Antibody Fv design against a Lactococcus fujiensis DUF1697 domain-containing protein

Target sequence: MGGLKLTQKDLTHLIESCGFQKIKVFLNSGNIQFQTDLSKDKIKELLDLILPVPYFLMTYAELFRVFEQRPKISANNCHLYIFIAQSSFSQTAMREFVQVKPAENEKALIISDIFFWQVPIGQTLKTNFGKILSKRQFREQFTSRNINTIERIIKYNQD

Starting Fv, with each chain numbered sequentially: VH: QVQLVESGGGVVQPGRSLRLSCASSGFTYDKDDAHWVRQPPGKGLEWVAFIRYDGSRKYYSDSVKGRFTISRDNSKNTVYLQMNSLRAEDTALYYCARIEMSLEELRLDYYWGQGTLVTVSS VL: EIVLTQSPSSLSASVQDRVTITCRASQVINMRLAWFQQKPGKAPKLLIYAASLLLSGVPSRFRGSGSGTDFTLTISSLQPEDFATYYCQQTSTDGSTFGGGTKVDIK

The two are predicted to dock like this:
Amino acid sequence: MGGLKLTQKDLTHLIESCGFQKIKVFLNSGNIQFQTDLSKDKIKELLDLILPVPYFLMTYAELFRVFEQRPKISANNCHLYIFIAQSSFSQTAMREFVQVKPAENEKALIISDIFFWQVPIGQTLKTNFGKILSKRQFREQFTSRNINTIERIIKYNQD
Amino acid sequence: QVQLVESGGGVVQPGRSLRLSCASSGFTYDKDDAHWVRQPPGKGLEWVAFIRYDGSRKYYSDSVKGRFTISRDNSKNTVYLQMNSLRAEDTALYYCARIEMSLEELRLDYYWGQGTLVTVSS
Amino acid sequence: EIVLTQSPSSLSASVQDRVTITCRASQVINMRLAWFQQKPGKAPKLLIYAASLLLSGVPSRFRGSGSGTDFTLTISSLQPEDFATYYCQQTSTDGSTFGGGTKVDIK
């Protein structure tokens, strides 16, 4: 009962099956962009038919606003992650962060109810907080992206 | 290795109830959407119900709305079909079909069980 | 519900024949159509999803095409293992339906 290996073209076609247009798949980042005249609720109805996986849906305006609110942390050798989650996750994550000893240059901030996490490169799942995020009770409550990935999506749309 | 096992079928009188189960093991990913599909003896496939991996969406064919309920218990990797007010036309082999996807591995997997027989007769 | 009308309901063909099966939807379903193969006593097997995407391990002689309301499954050179019943399935926000099936028999 075969599985199917999806190429980027196949995934694009699958999303097109909902009637969406101008589909761009940002491979290896798990981000997909498309255009439609449908409401956000209708988009979710259609995606819920074809994607048996959690996903988070944002307009470009929402994504740009979130990007513009990023902290200006100039620590070399660190990643900056933005967390996309259901309401209240940011406060829950901050409570867990402040209860453990952070690594050097590891920081967390909430800006406009958005949780941002700075962590040294190579230590994402090795810090005390990173280990907490990998626990079952948290894993499914959020998705996170390196801010550089978000920047690439924004620049793609400005060209 | 993925296995889907349907159970709970049997012979019942019209008006009675049955509960079908679809238990799974060996899934690579921990999320799947599920369908119930039935096939009356000697006839074609008929879609019955759908449930999303998190239970947030459920859909039913017109022939079973109001009588059948699809549900799931993800802690047991099991999908259920509660069938109330059974009728002779509900007689069929009931298949469970489950769909997994990984965007990271770029895979879609579609699995069927072997079915459980429901016979509704006087 | 969206009705799927398959044609023909049955056909007889010889090995190496080209076989064409159609599926017509009563409403626009874009490309949300799948094709299944079923042999007697077996569970169905998915061949094609999203109208034209061929599953791994399905021979390349199978081809799906169409969008909107009119869809076609083509077997370019029929092989002995292809004698089976074929079903189309659509999925929409109102639920799902199957076509009536097309039985492909050896001539």
């Amino acid at each position: 009962m075969g599985g199917l290996k999806l190429t980027q073209k196949d995934l694009t076609h699958l999303i097109e099956s909902c009637g969406f247009q101008k589909i761009k798949v940002f491979l290896n980042s798990g981000n997909i962009q498309f255009q439609t005249d449908l409401s956000k609720d209708k988009i979710k109805e259609l995606l819920d038919l074809i994607l048996p996986v959690p996903y988070f849906l944002m307009t470009y305006a929402e994504l740009f606003r979130v990007f513009e609110q990023r902290p200006k942390i100039s620590a070399n050798n660190c990643h900056l992650y933005i967390f996309i989650a259901q309401s209240s996750f940011s406060q829950t994550a901050m409570r867990e962060f402040v209860q453990v000893k952070p690594a050097e240059n590891e920081k967390a901030l909430i800006i406009s109810d958005i949780f941002f996490w700075q962590v040294p490169i190579g230590q994402t799942l090795k810090t005390n907080f990173g280990k907490i995020l990998s626990k079952r009770q948290f894993r499914e409550q959020f998705t996170s992206r390196n801010i550089n990935t978000i920047e690439r999506i924004i620049k793609y749309n400005q060209d | 290795q993925v296995q889907l096992v349907e159970s709970g079928g049997g012979v019942v009188q019209p008006g009675r109830s049955l509960r079908l189960s679809c238990a799974s093991s060996g899934f690579t990913y921990d999320k799947d959407d599920a369908h119930w599909v039935r096939q009356p003896p000697g006839k074609g496939l008929e879609w019955v119900a759908f449930i999303r991996y998190d239970g947030s969406r459920k859909y039913y064919s017109d022939s079973v709305k109001g009588r059948f309920t699809i549900s799931r218990d993800n802690s047991k990797n099991t999908v259920y079909l509660q069938m109330n007010s059974l009728r002779a036309e509900d007689t069929a082999l009931y298949y469970c079909a489950r769909i997994e996807m990984s965007l990271e591995e770029l895979r879609l997997d579609y699995y069927w069980g072997q079915g459980t027989l429901v016979t509704v007769s006087s | 519900e969206i009705v799927l009308t398959q044609s023909p309901s049955s056909l007889s063909a010889s090995v190496q024949d080209r076989v064409t099966i159609t599926c017509r939807a009563s409403q626009v379903i874009n490309m949300r159509l799948a094709w299944f193969q079923q042999k007697p006593g077996k569970a169905p097997k998915l061949l094609i999803y999203a109208a034209s995407l061929l599953l791994s391990g399905v021979p390349s002689r199978f081809r799906g095409s169409g969008s909107g309301t009119d869809f076609t499954l083509t077997i370019s050179s029929l092989q002995p293992e292809d004698f089976a019943t074929y079903y189309c399935q659509q999925t929409s926000t109102d639920g799902s339906t199957f076509g009536g099936g097309t039985k492909v028999d050896i001539k």

All structures and outcomes here are computed predictions, and none comes from an experiment.

Round 1 changes heavy-chain arginine 52 to histidine, tyrosine 53 to tryptophan and leucine 108 to asparagine. The variant is expected to be a stronger binder than the starting design and becomes the parent, the design on which later mutations are made. In CDR-H2, His52 gives up arginine's salt bridge to target Asp48 and its hydrogen bonds to the target backbone, while Trp53 leaves target Pro52, Val53 and Pro54 for Gln86. In CDR-H3, Asn108 keeps the main-chain pairing with target Leu4, and its amide adds hydrogen bonds to the backbone of Leu4 and Pro52, which leucine cannot offer. The pose also shifts, so no single mutation can take the credit.

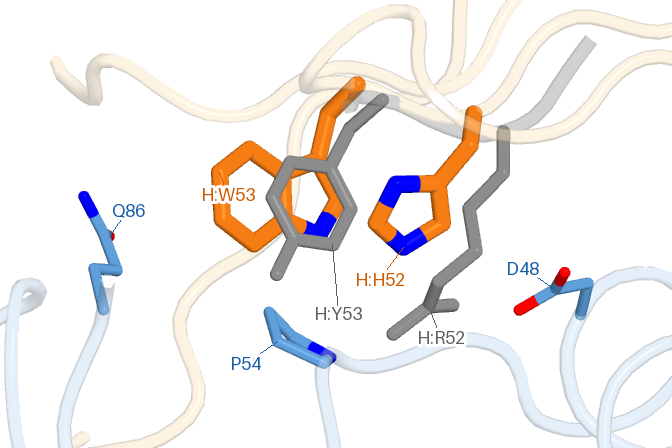
Heavy-chain arginine 52 to histidine and tyrosine 53 to tryptophan near target Asp48, Pro54 and Gln86, with the old binder laid onto the new pose, old side chains gray, new ones orange and target residues blue. These views use one predicted model apiece and draw its polar contacts as dashes; the text follows the consensus of the predictions, so the two can differ.

Round 2, light-chain methionine 31 to serine, is expected to give a stronger binder and is carried forward. In CDR-L1, methionine lies against target His13, Glu16 and Ser17, whereas serine only grazes this helix. Neighboring light-chain Asn30 gains a hydrogen bond to the Ser17 backbone, so the smaller residue may let the loop settle against a polar surface.

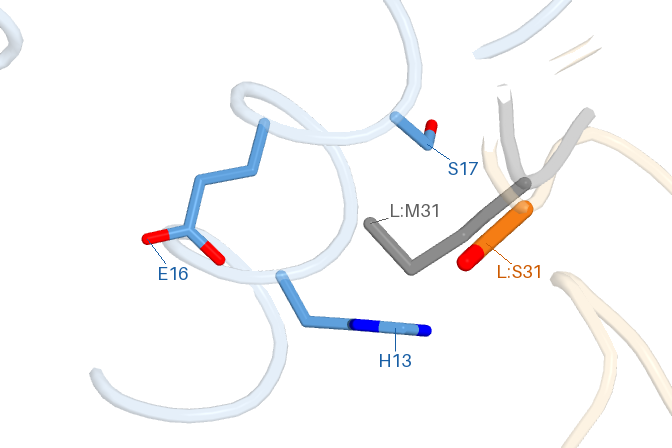
Light-chain methionine 31 to serine, beside target His13, Glu16 and Ser17.

Round 3 combines heavy-chain phenylalanine 50 to lysine and tyrosine 59 to valine with light-chain serine 92 to phenylalanine. A much weaker binder is expected, and the parent stays. The variant cannot be placed reliably on the target. In the parent, both heavy-chain rings cover target Asp48 and Leu49, with Tyr59 hydrogen bonding to Asp48, while light-chain Ser92 just reaches Leu46 and Leu49. Losing the rings or crowding this helix with a new one could be responsible.

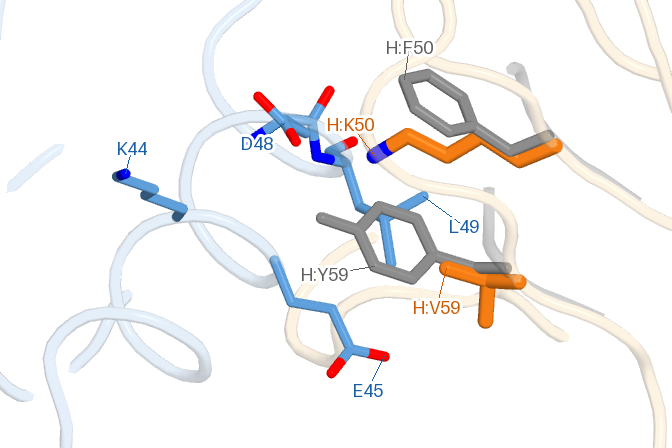
Heavy-chain tyrosine 59 to valine and phenylalanine 50 to lysine, laid onto the parent's pose near target Glu45, Asp48 and Leu49.

In round 4, heavy-chain tyrosine 59 to isoleucine and light-chain threonine 93 to serine yield what is expected to be a much weaker binder, and both are dropped. Ile59 holds target Leu49 but loses Glu45 and the hydrogen bond to Asp48. Ser93, in CDR-L3, keeps target Leu46 and trades Lys42 for Glu45. Heavy-chain Arg57 also loses packing against Lys44 and Asp48, suggesting a looser hold on this helix.

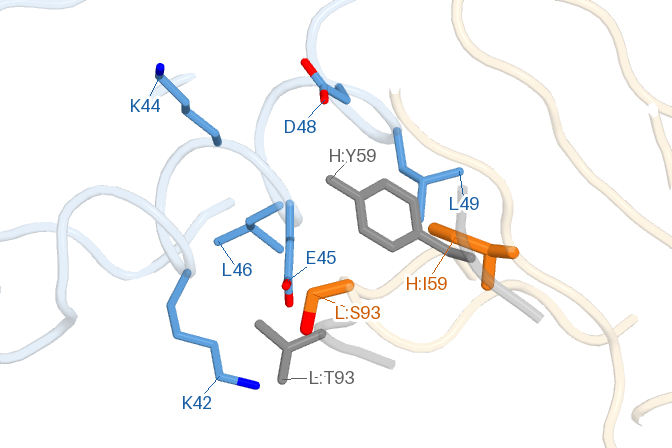
Heavy-chain tyrosine 59 to isoleucine and light-chain threonine 93 to serine, along the target helix from Lys42 to Leu49.

Round 5 changes heavy-chain glutamate 104 to glutamine and glutamate 105 to aspartate. The result is expected to be a stronger binder and becomes the parent. Glu104 forms a salt bridge with target Arg139 but sits near the like charge of Glu140. Neutral Gln104 rests against both and hydrogen bonds to the backbone of Arg139 and Phe142. Asp105 takes over the salt bridge, although it too lies near Glu140, and keeps the main-chain hydrogen bond to target Lys5. Together, the mutations appear to add backbone bonding without sacrificing the charge pair.

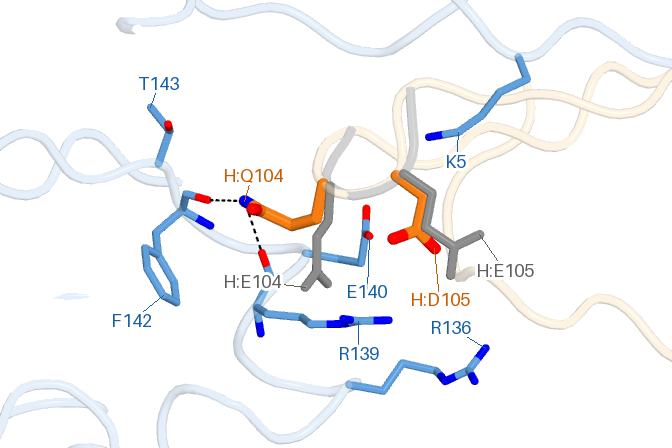
Heavy-chain glutamate 104 to glutamine and glutamate 105 to aspartate, with target Lys5, Arg139, Glu140 and Phe142.

Round 6 takes heavy-chain glutamine 104 to glutamate, light-chain threonine 91 to serine and light-chain threonine 93 to valine. This is expected to be a weaker binder, so the parent is retained. Glu104 reclaims target Arg139 from heavy-chain Asp105, loses the backbone hydrogen bonds and again puts an acid beside Glu140. Ser91 keeps target Ile50 but loses Leu49, while Val93 adds Leu38. Position 104 is a plausible cause, though the light-chain mutations may contribute.

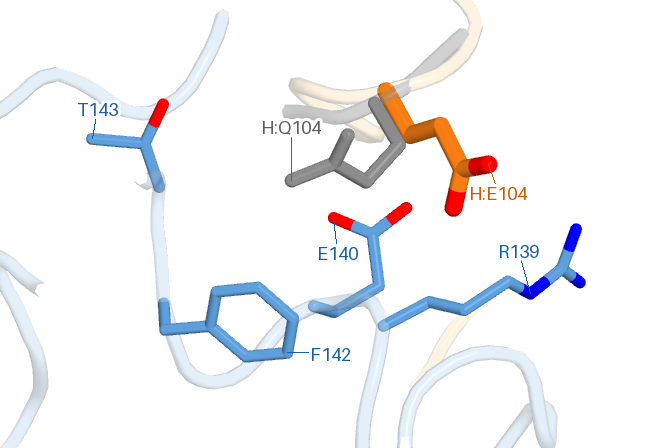
Heavy-chain glutamine 104 to glutamate, near target Arg139, Glu140 and Phe142.

With light-chain glycine 95 to isoleucine, round 7 is expected to produce a much weaker binder and is set aside. Glycine brushes target Glu45 and Leu49, and isoleucine finds no lasting contact. Light-chain Asp94 now lies near the like charge of Glu45, and heavy-chain Lys31 and Gln104 lose hydrogen bonds to target Gln86 and Glu140, respectively. CDR-L3 may need a backbone shape that glycine allows and a branched residue resists.

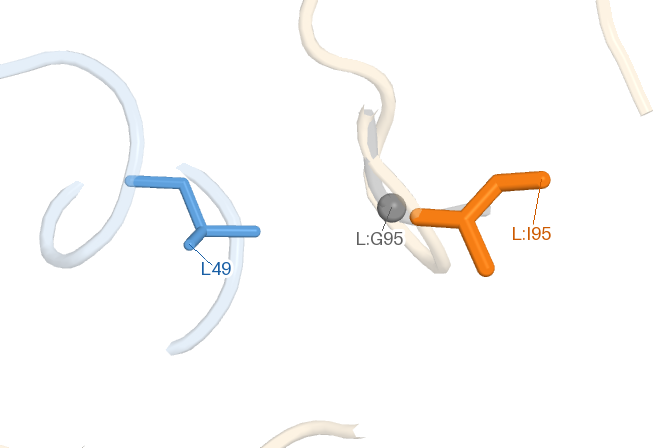
Light-chain glycine 95 to isoleucine, near target Leu49.

Round 8 changes light-chain threonine 93 to isoleucine, giving what is expected to be an equally strong binder, more or less, and the parent stands. Isoleucine keeps target Lys42 and Leu46 and reaches Leu38, while heavy-chain Gln104 loses its main-chain hydrogen bond to Glu140. The site seems to tolerate a larger hydrophobic residue without rewarding it.

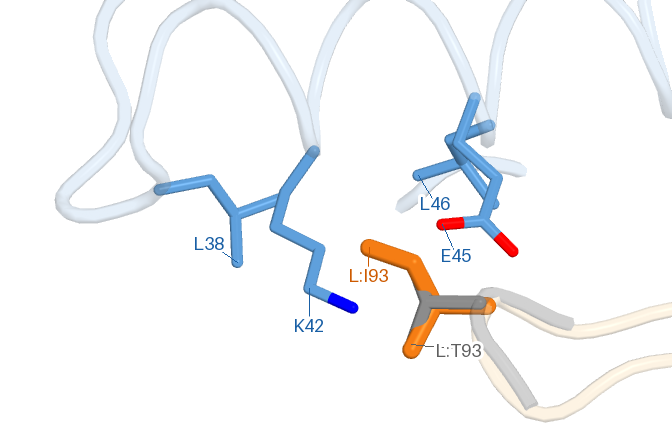
Light-chain threonine 93 to isoleucine, with target Leu38, Lys42 and Leu46.

Heavy-chain glutamine 104 to arginine, in round 9, is expected to make a weaker binder and is not kept. Arginine preserves the hydrogen bonds to the backbone of target Arg139 and Phe142 but loses contact with Glu140, and heavy-chain Lys31 lets go of target Gln86. Taken with the glutamate variants, this suggests that a neutral amide suits a site flanked by opposite charges.

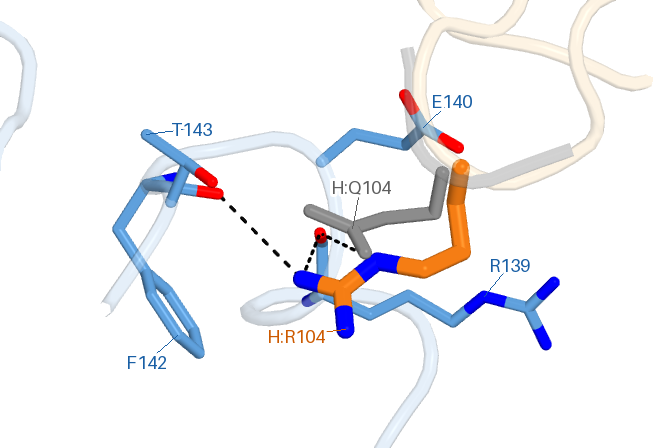
Heavy-chain glutamine 104 to arginine, beside target Arg139, Glu140 and Phe142.

Round 10 changes heavy-chain arginine 107 to histidine. The expectation is a much weaker binder, and arginine stays. In the parent it lies along target Lys5, between heavy-chain Leu106 and Asn108, whose main chains pair with the target's Leu6 and Leu4. The variant has no dependable placement, an effect that the modest Lys5 contact does not explain.

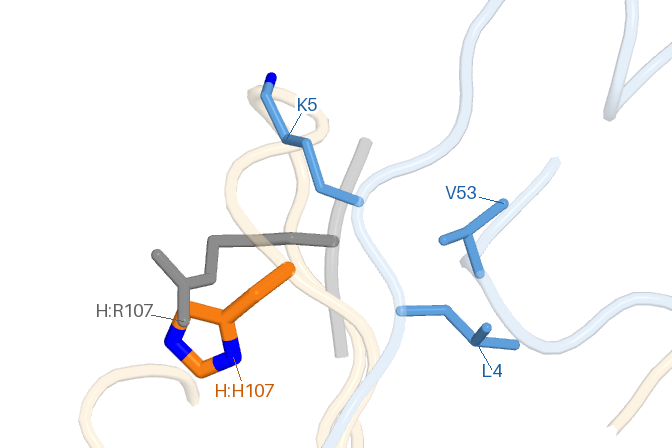
Heavy-chain arginine 107 to histidine, laid onto the parent's pose near target Leu4, Lys5 and Val53.

Round 11 changes heavy-chain arginine 107 to glycine, which is also expected to be a much weaker binder and is discarded. The side chain that meets target Lys5 is gone, and the complex is again uncertain. Since neither a ring nor a bare backbone substitutes, arginine's length or charge may help hold CDR-H3 in shape for strand pairing.

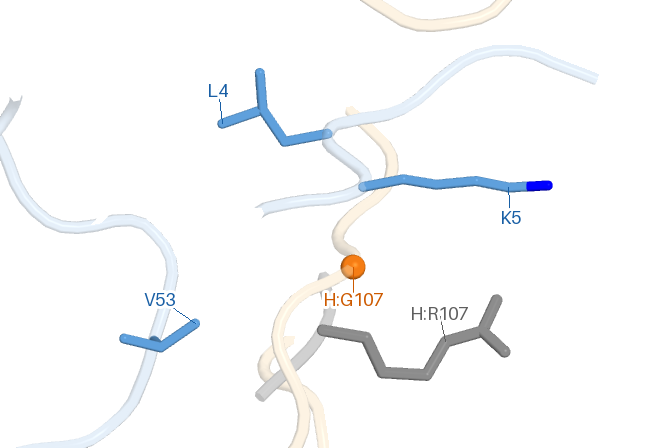
Heavy-chain arginine 107 to glycine, with target Leu4, Lys5 and Val53.

Round 12 brings together heavy-chain phenylalanine 50 to aspartate, heavy-chain arginine 57 to histidine and light-chain alanine 50 to isoleucine. They are expected to give a much weaker binder, leaving the parent unchanged. No trustworthy arrangement emerges, so the explanation rests on the parent's contacts. Asp50 would put an acid where phenylalanine covers target Asp48 and Leu49, and His57 would probably forfeit the salt bridge to Asp48. Light-chain Ile50 adds bulk in CDR-L2 where the main chain hydrogen bonds to target His13. Any of these could matter.

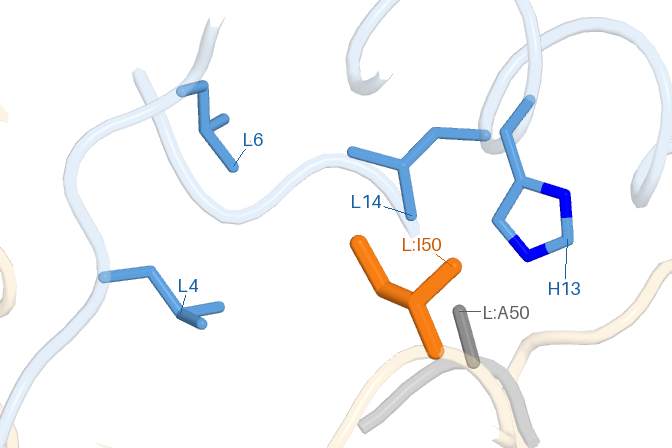
Light-chain alanine 50 to isoleucine, laid onto the parent's pose near target Leu4, Leu6, His13 and Leu14.

In round 13, heavy-chain asparagine 108 to valine accompanies light-chain arginine 32 to phenylalanine. The variant is expected to be a much weaker binder and is not adopted. Val108 keeps the main-chain pairing with target Leu4 but lacks the amide's hydrogen bonds. Phe32 gains contact with target Cys18 and Leu49 while losing arginine's hydrogen bond to the Ser17 backbone. The pose shifts, and the added nonpolar contact apparently fails to make up for the lost polar ones.

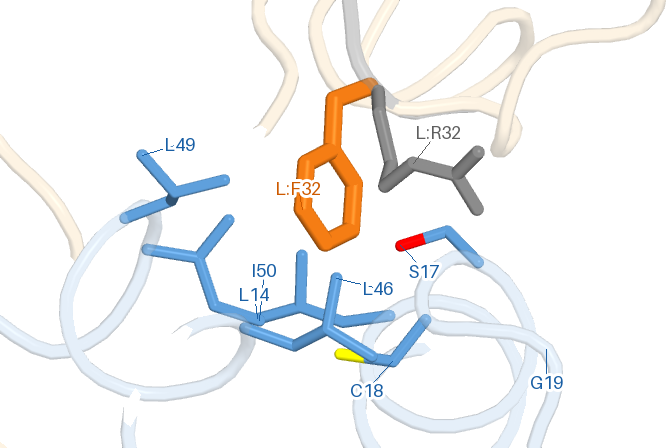
Light-chain arginine 32 to phenylalanine, among target Ser17, Cys18, Leu49 and Ile50.

Round 14 changes heavy-chain tyrosine 59 to phenylalanine, heavy-chain asparagine 108 to serine and light-chain arginine 32 to threonine. A much weaker binder is expected, and the parent holds. Phe59 keeps target Glu45 and Leu49 but has no hydroxyl for Asp48. Ser108 touches target Pro52 without reproducing asparagine's side-chain hydrogen bonds, and Thr32 keeps Ile50 but loses Ser17. Each mutation removes hydrogen bonding, and their shares cannot be separated.

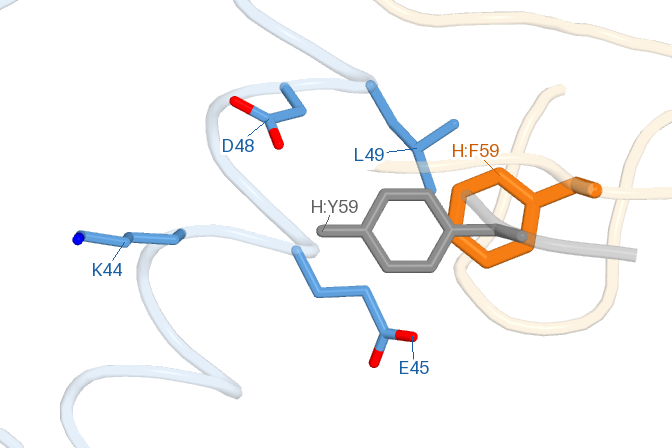
Heavy-chain tyrosine 59 to phenylalanine, beside target Glu45, Asp48 and Leu49.

The best design is the round 5 parent, which carries heavy-chain His52, Trp53, Gln104, Asp105 and Asn108 and light-chain Ser31. It is expected to be a much stronger binder than the starting design, and its interface is predicted with confidence.

Final Fv: VH: QVQLVESGGGVVQPGRSLRLSCASSGFTYDKDDAHWVRQPPGKGLEWVAFIHWDGSRKYYSDSVKGRFTISRDNSKNTVYLQMNSLRAEDTALYYCARIEMSLQDLRNDYYWGQGTLVTVSS VL: EIVLTQSPSSLSASVQDRVTITCRASQVINSRLAWFQQKPGKAPKLLIYAASLLLSGVPSRFRGSGSGTDFTLTISSLQPEDFATYYCQQTSTDGSTFGGGTKVDIK

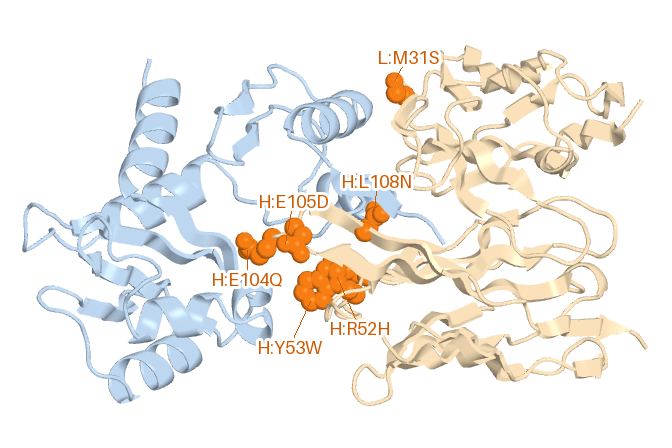
The whole final complex, with the target pale blue, the binder pale orange and side chains that differ from the start as orange spheres.

The predictions favor a CDR-H3 that pairs with the target's backbone from Gly2 to Leu6, with arginine at heavy-chain 107 and asparagine at 108. Beside target Arg139 and Glu140, they favor a neutral amide at heavy-chain 104 and aspartate at 105. Around target Asp48 and Leu49, the favored designs keep heavy-chain Phe50, Arg57 and Tyr59, supplying aromatic cover, a positive charge and a hydroxyl. Near target Ser17, they have a small residue at light-chain 31 and a long hydrogen-bond donor at 32. Support for heavy-chain 50, 57, 59, 105 and 108 and light-chain 32 comes only from combined mutations. Light-chain 93 accepts threonine or isoleucine. The predictions argue against a charge at heavy-chain 104, shortening heavy-chain Arg107, adding bulk at light-chain Gly95 and trading hydrogen bonds to the target backbone for extra hydrophobic contact.